# Recognizing a β-sheet edge on a small ubiquitin-related modifier

An exposed β-strand offers backbone hydrogen bonds, but water already satisfies them, and a partner must repay the cost of displacing it. This problem faced a 90-residue minibinder directed at the small ubiquitin-related modifier of Digenea, at a site where a strand and a helix mingle nonpolar and charged side chains.

Target sequence: MADSANKEAPSEHINIKVQGQEGSIIHFKIRKNTPLRKLMLAYCERLGLKQPSVRFIFDGNSVHETDTPASLEMEENDTIEVFQTQTGGL

Starting binder: SSPYEEALEELARELKDPDARELGQQMVRAFANGEADVFIVSDSGNFEFYRKLFNALKALYEKYKNSGDPRAFIRELKAIVREFNRLAMQ

Modelled complex:
Amino acid sequence: MADSANKEAPSEHINIKVQGQEGSIIHFKIRKNTPLRKLMLAYCERLGLKQPSVRFIFDGNSVHETDTPASLEMEENDTIEVFQTQTGGL
Amino acid sequence: SSPYEEALEELARELKDPDARELGQQMVRAFANGEADVFIVSDSGNFEFYRKLFNALKALYEKYKNSGDPRAFIRELKAIVREFNRLAMQ
């Protein structure tokens, strides 16, 4: 029993929180079918981070550049966590 | 110039909160280009203020999309700017 009128917004935005290890949170609005590469790039650019130096984690798994909020089945206000990687001890 | 260019100028000139200005300009550019993939909404604790601004601007765009009235679009944008400047002072 399909709700025929529910197709007017094919690519709605959801709010995604991106949380750094220091506890800061950046709120994003992203279309559900947008590659998360765009979110990761925006995050790193905003904070002056080098993308290879960080990893993005959702629900315990690495977020890949081609993943989308839809493909990861993300919901409103879900959180992506950001961790430093490849710290050589300095 | 287009009503979107006028809107960008209004936001740059009149919306006082820098993060609100950035969000509004992101949204107006996305409306003009039809590419509204990802937005940085907030990187502070004042999430509710920026969420309300996002919703107001999205609703304004949907209204303009239906009406096609650029004068109403700009008039209502100016009203949103005044309202959110007032809210930011509280």
């Amino acid at each position: 029993m399909a709700d025929s009128a529910n197709k007017e917004a094919p690519s709605e935005h959801i709010n995604i929180k991106v949380q750094g290890q220091e506890g800061s949170i950046i709120h994003f609005k992203i279309r559900k079918n947008t590659p998360l590469r765009k979110l990761m790039l925006a995050y790193c650019e905003r904070l002056g981070l080098k993308q290879p130096s960080v990893r993005f984690i959702f629900d315990g798994n690495s977020v890949h550049e081609t993943d989308t909020p839809a493909s990861l089945e993300m919901e409103e206000n879900d959180t992506i966590e950001v961790f430093q990687t490849q710290t050589g001890g300095l | 110039s287009s009503p979107y260019e006028e809107a960008l100028e209004e936001l740059a000139r009149e919306l006082k909160d820098p993060d609100a200005r950035e969000l509004g300009q992101q949204m107006v550019r996305a409306f003009a280009n039809g590419e509204a993939d990802v937005f940085i909404v907030s990187d502070s604790g004042n999430f509710e203020f920026y969420r309300k601004l996002f919703n107001a601007l999205k609703a304004l765009y949907e209204k303009y999309k239906n009406s096609g009235d650029p004068r109403a679009f700009i008039r209502e944008l100016k009203a949103i700017v005044r309202e959110f400047n007032r809210l930011a002072m509280q």

All structures and binding effects described here were computational predictions, not measurements. In the starting model, binder residues 38–42 formed a strand paired with the target's sheet. Each variant was made from the incumbent, the best design up to that point, and compared with it. All mutations were in the binder.

## 1. F39D

The binder was changed by F39D, and a large impairment of binding was predicted. In the binder's strand, F39 had rested against target H13 and K29 while hydrogen-bonding to the K29 backbone. The variant could not be placed reliably. Aspartate probably supplied too little nonpolar surface and was costly to desolvate.

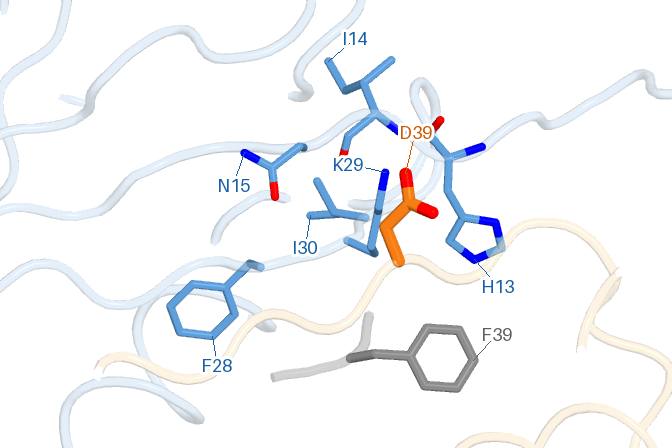
F39D is overlaid on the earlier pose, with the old side chain gray, the new one orange, and target residues including H13 and K29 blue. These views use one predicted model apiece and draw its polar contacts as dashes; only those that persist from model to model count as bonds in the text.

## 2. D37E and F47H

Together, D37E and F47H had no net effect on modelled binding. Loop residue D37 had made a backbone hydrogen bond to target R31, touched T34 and formed a salt bridge with K38, whereas the longer glutamate only grazed the target. Histidine at helical position 47 kept the contact with target H27 but lost N15. These losses did not explain the unchanged outcome, and neither mutation was kept.

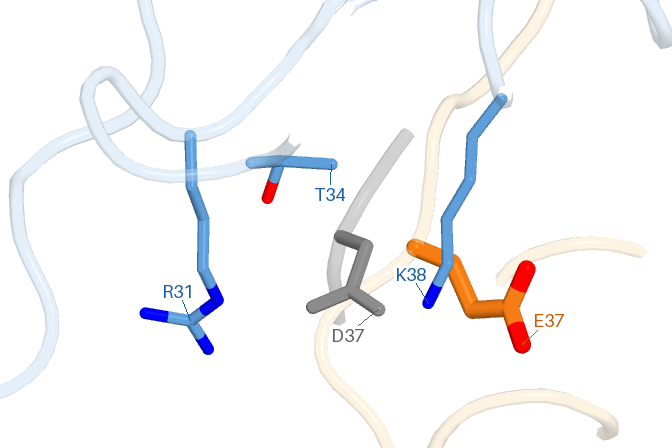
D37E is shown beside target R31, T34 and K38.

## 3. D37Y

The D37Y variant was predicted to bind far less strongly than the incumbent. No dependable pose emerged. Tyrosine removed the charge that had paired with target K38, and its ring may have been hard to accommodate in the loop.

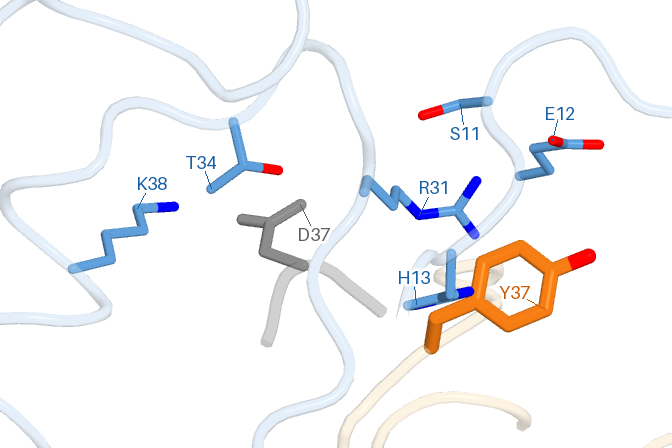
D37Y is overlaid on the earlier pose near target R31, T34 and K38.

## 4. A36R and V38I

Introducing A36R and V38I impaired predicted binding. The backbone of loop residue A36 had hydrogen-bonded to target H13 and R31, while V38 had nestled among target F28, I30, K38 and L39. Either larger side chain might have caused crowding, but the new arrangement was uncertain and their effects were inseparable.

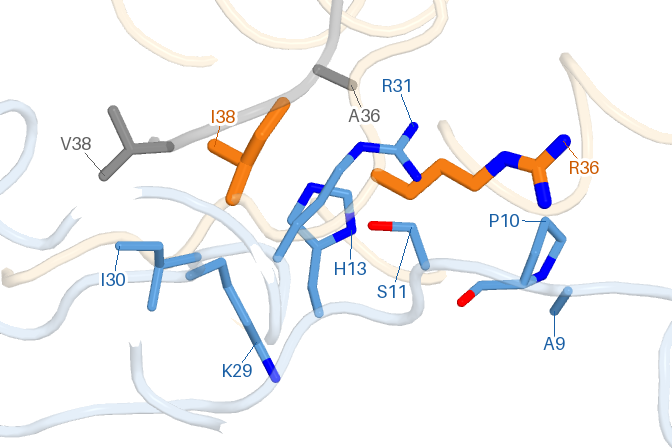
A36R and V38I are overlaid on the earlier pose near target H13, I30 and R31.

## 5. F39Q

F39Q was strongly unfavorable for computed binding. The model gave no trustworthy placement. Because glutamine is neutral, the result suggested that losing the ring against target H13 and K29 was damaging even without an added charge.

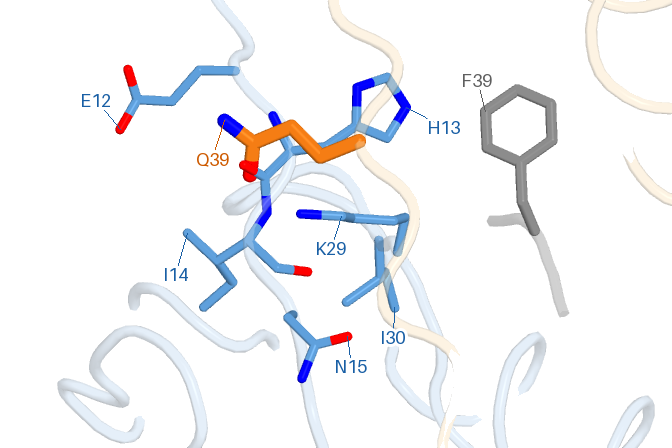
F39Q is overlaid on the earlier pose near target H13 and K29.

## 6. A36L and D37N

The variant carrying A36L and D37N was expected to bind less strongly than the incumbent. Its geometry remained unresolved. Leucine added bulk to the loop beside target H13 and R31, and asparagine removed the charge facing target K38. Either could have contributed.

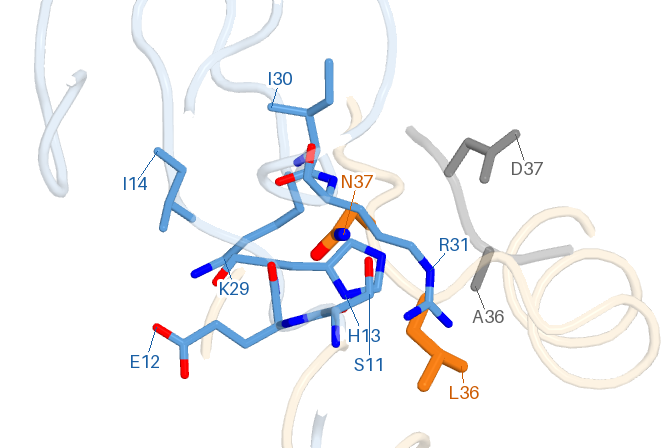
A36L and D37N are overlaid on the earlier pose near target H13 and R31.

## 7. E35D and D43T

The binder received E35D and D43T, and a large predicted enhancement followed. Loop residue E35 had lacked a steady partner, but the shorter aspartate formed a salt bridge with target K38. Beyond the strand's other end, position 43 exchanged a salt bridge with target R46 for packing against I26, a contact suited to threonine's methyl group. Binder D37 also gained a salt bridge with target R31. Neither mutation could be credited alone, and both passed into the new incumbent.

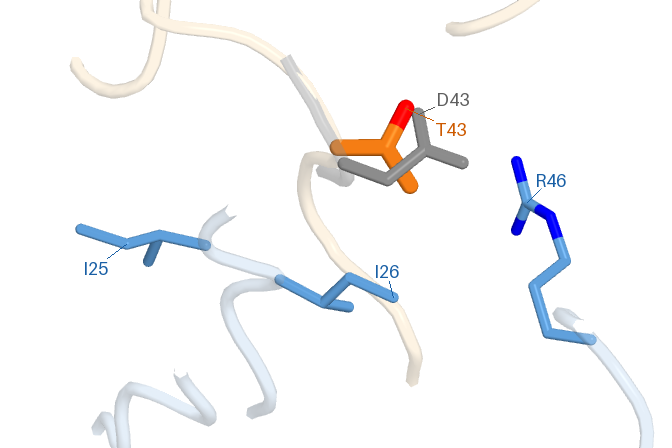
D43T is shown with target I25, I26 and R46.

## 8. A36T and D37P

The pairing of A36T with D37P was highly unfavorable in the binding prediction. A36 had hydrogen-bonded to target H13, and D37 had engaged target R31, T34 and K38. No reliable complex was obtained. Proline lacks both a charge and an amide hydrogen and may have distorted the loop, although threonine could have shared responsibility.

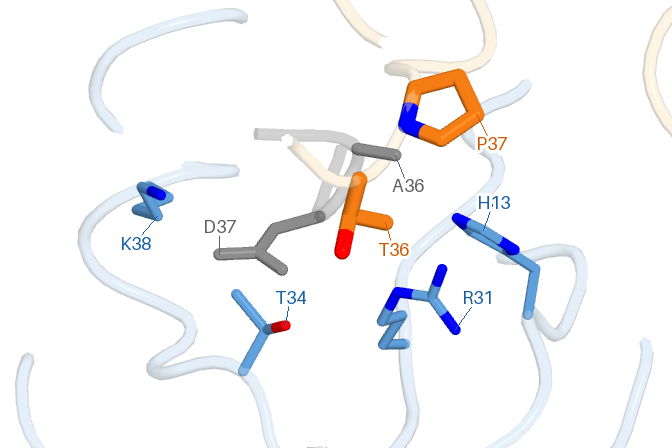
A36T and D37P are overlaid on the earlier pose near target H13, R31, T34 and K38.

## 9. E22S

The E22S variant seemed, by computation, to bind about as strongly as the incumbent. E22, in the second helix, had formed a salt bridge with target R46, which serine scarcely reached. Binder D19 took up that pairing, perhaps compensating. The incumbent was retained.

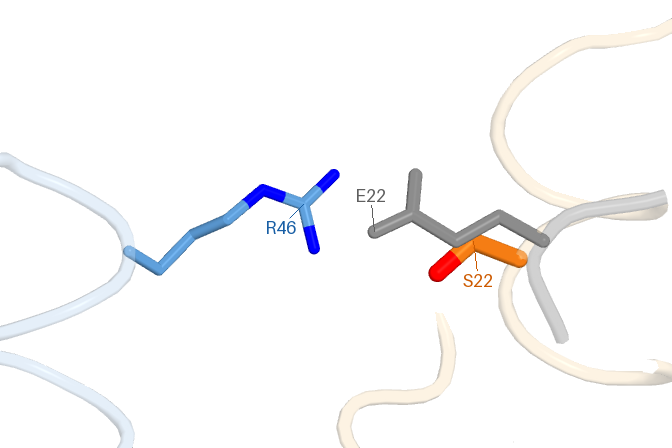
E22S is shown with target R46.

## 10. F39H and F54E

Changing the binder by F39H and F54E greatly impaired modelled binding. Histidine preserved the backbone bond and packing with target K29 but lost H13. In the third helix, F54 had covered both target residues, whereas glutamate made only a salt bridge with K29. Among other shifts, binder D35 lost its bridge to target K38. The new ion pair apparently could not replace two phenyl rings.

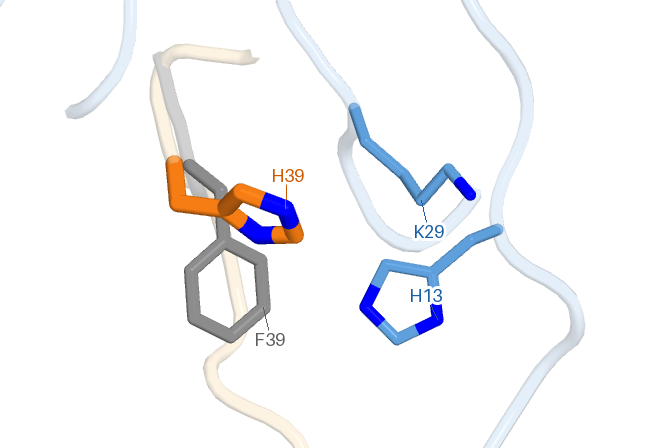
F39H is shown with target H13 and K29.

## 11. E22F and F39M

E22F with F39M was very unfavorable for predicted affinity. F22 leaned against target R46, whose salt bridge passed to binder D19. Methionine kept the backbone bond to target K29 but lost the packing against H13 and K29. Since E22 had been dispensable earlier, suspicion fell on F39M, although it was not tested alone.

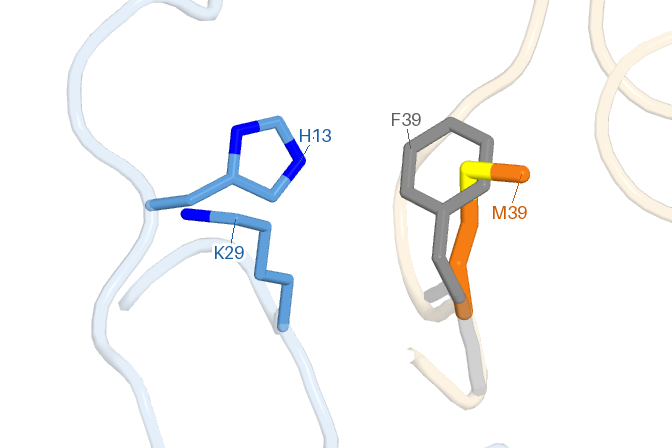
F39M is shown with target H13 and K29.

## 12. V38R and F47R

The variant bearing V38R and F47R was computed to bind far more weakly than the incumbent. It yielded no credible pose. One arginine replaced a valine beside nonpolar target F28 and I30, and the other replaced a ring against target N15 and H27. Lost packing and repulsion from this basic surface were both plausible causes.

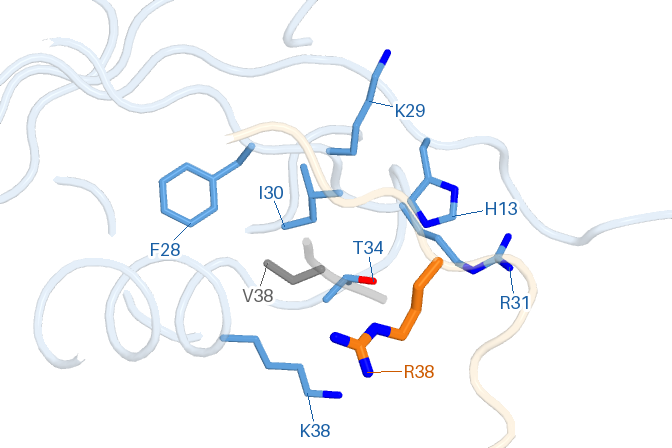
V38R is overlaid on the earlier pose near target F28, I30 and K38.

## 13. F39D

F39D was applied to the current incumbent, and severe impairment was again predicted. The variant had no well-defined placement. Apparently D35 and T43 could not offset the loss of phenylalanine against target H13 and K29.

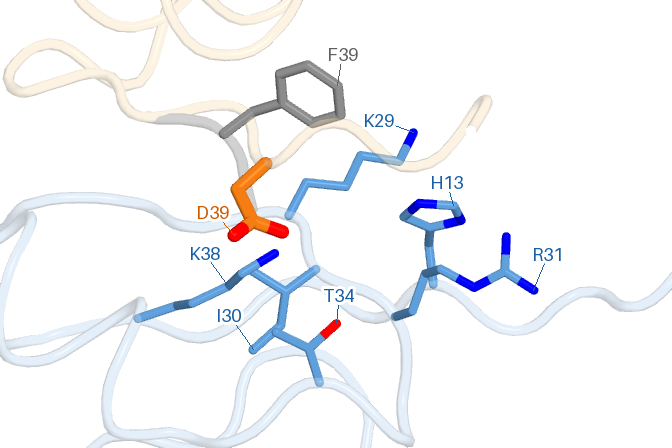
F39D is shown with target residues including H13, K29 and R31.

## 14. R51D

R51D was strongly favorable for modelled binding. The arginine, in the third helix, had made no lasting target contact, whereas aspartate formed a salt bridge with target K29. Reversing the charge probably turned repulsion into attraction. This variant became the incumbent.

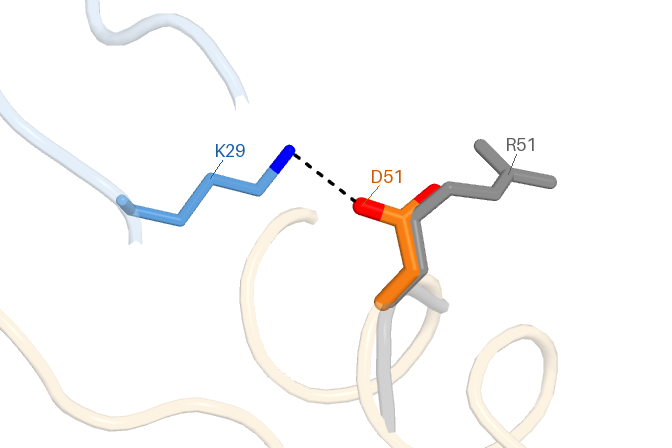
R51D is shown with target K29.

## 15. I40L

The I40L variant was predicted to bind about as well as the incumbent. Leucine preserved this strand position's contacts with target F28 and R46 and added I26, while binder V38 traded target F28 for L39. The isomer seemed merely to redistribute the packing and was not kept.

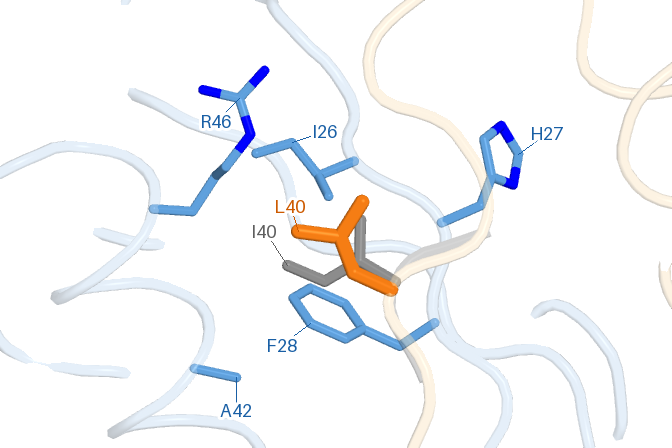
I40L is shown with target residues including I26, F28 and R46.

## 16. F39Q

When F39Q was made in the D51 background, predicted binding was impaired. The backbone bond to target K29 survived, and binder N55 gained a hydrogen bond to that residue, but the ring's packing disappeared. The penalty was milder than in variant 5, perhaps because the intervening mutations helped hold the complex together.

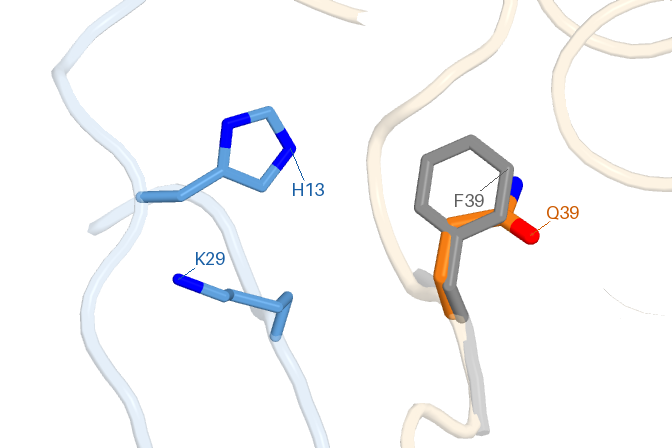
F39Q is shown with target H13 and K29.

## 17. E22T and K58R

E22T and K58R together were favorable for computed binding. Threonine gave up the salt bridge and only brushed target R46. Arginine, in the third helix, kept the hydrogen bond that lysine had made to target H13, and binder F39 lost its packing against target K29. These contacts did not explain the gain. Both mutations were carried into the new incumbent.

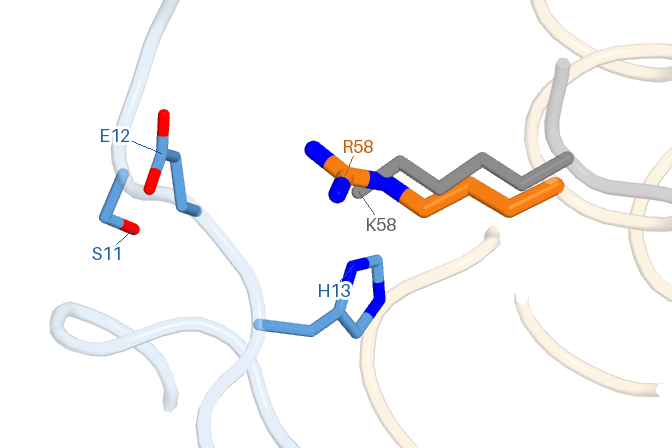
K58R is shown with target S11, E12 and H13.

## 18. V38A

The V38A variant was expected to bind much less strongly than the incumbent. Valine had touched target F28, I30 and K38, but alanine reached only I30. Removing two methyl groups probably left the space between the target's strand and helix underfilled, despite contacts gained by binder A36 and I40.

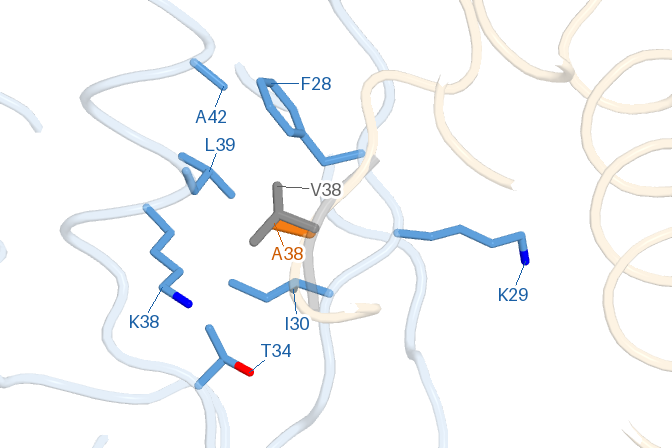
V38A is shown with target residues including F28, I30 and K38.

## 19. F39Y and D51W

The binder was altered by F39Y and D51W, and the prediction was a large impairment. Tyrosine kept the backbone bond and lay against target H13 and K29. Tryptophan contacted target N15 and K29 but forfeited the salt bridge. Elsewhere, binder F54 lost target H13, and binder D35 switched from target K38 to R31. Losing the D51 charge was a plausible cause, but a cost from tyrosine's hydroxyl could not be excluded.

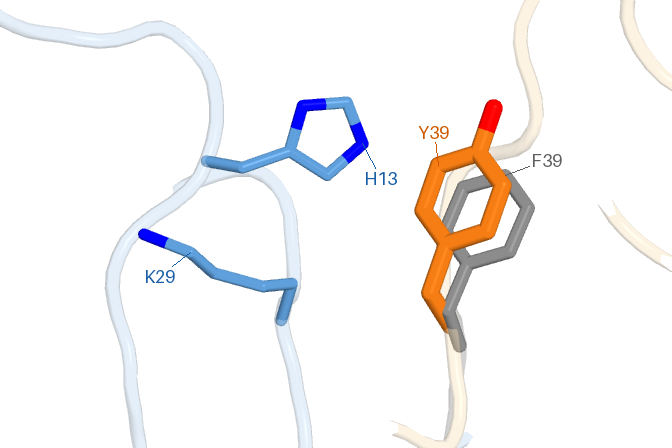
F39Y is shown with target H13 and K29.

## What the target wants from a binder

The best design was variant 17, which carried E22T, E35D, D43T, R51D and K58R. Its interface was confidently modelled, and its predicted binding was far better than that of the starting binder.

Final sequence: SSPYEEALEELARELKDPDARTLGQQMVRAFANGDADVFIVSTSGNFEFYDKLFNALRALYEKYKNSGDPRAFIRELKAIVREFNRLAMQ

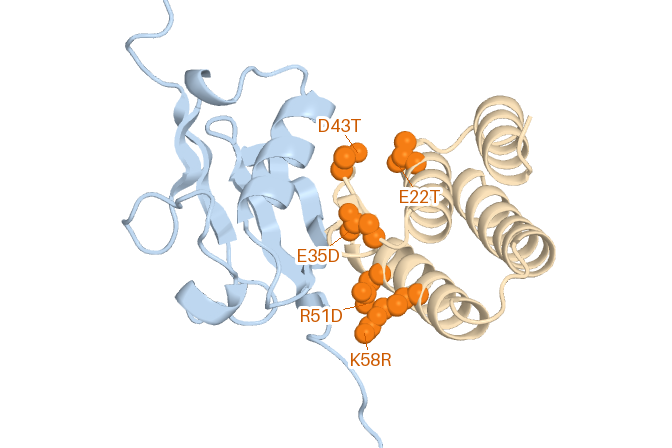
The final complex is shown with the target pale blue, the binder pale orange, and side chains that differ from the start as orange spheres.

The predictions favored a binder strand and adjoining loop paired with the backbone of target H27, K29 and R31. Along that strand, they favored a compact valine at 38 against target F28 and I30, phenylalanine at 39 against target H13, and either isoleucine or leucine at 40. Binder F47 and F54 added aromatic cover, and T43 met target I26.

Around this core, the preferred design set carboxylates against the target's basic residues: D35 and D37 at K38, D37 also at R31, D51 at K29, and D19 at R46. Only R51D was isolated as a gain, since D35 arrived with T43 and T22 with R58. The predictions argued against shrinking V38, putting an acid or amide at 39, or placing tyrosine at 37. Less directly, paired mutations cautioned against other replacements for F39, bulk at 36, proline at 37, and arginine at 38 or 47.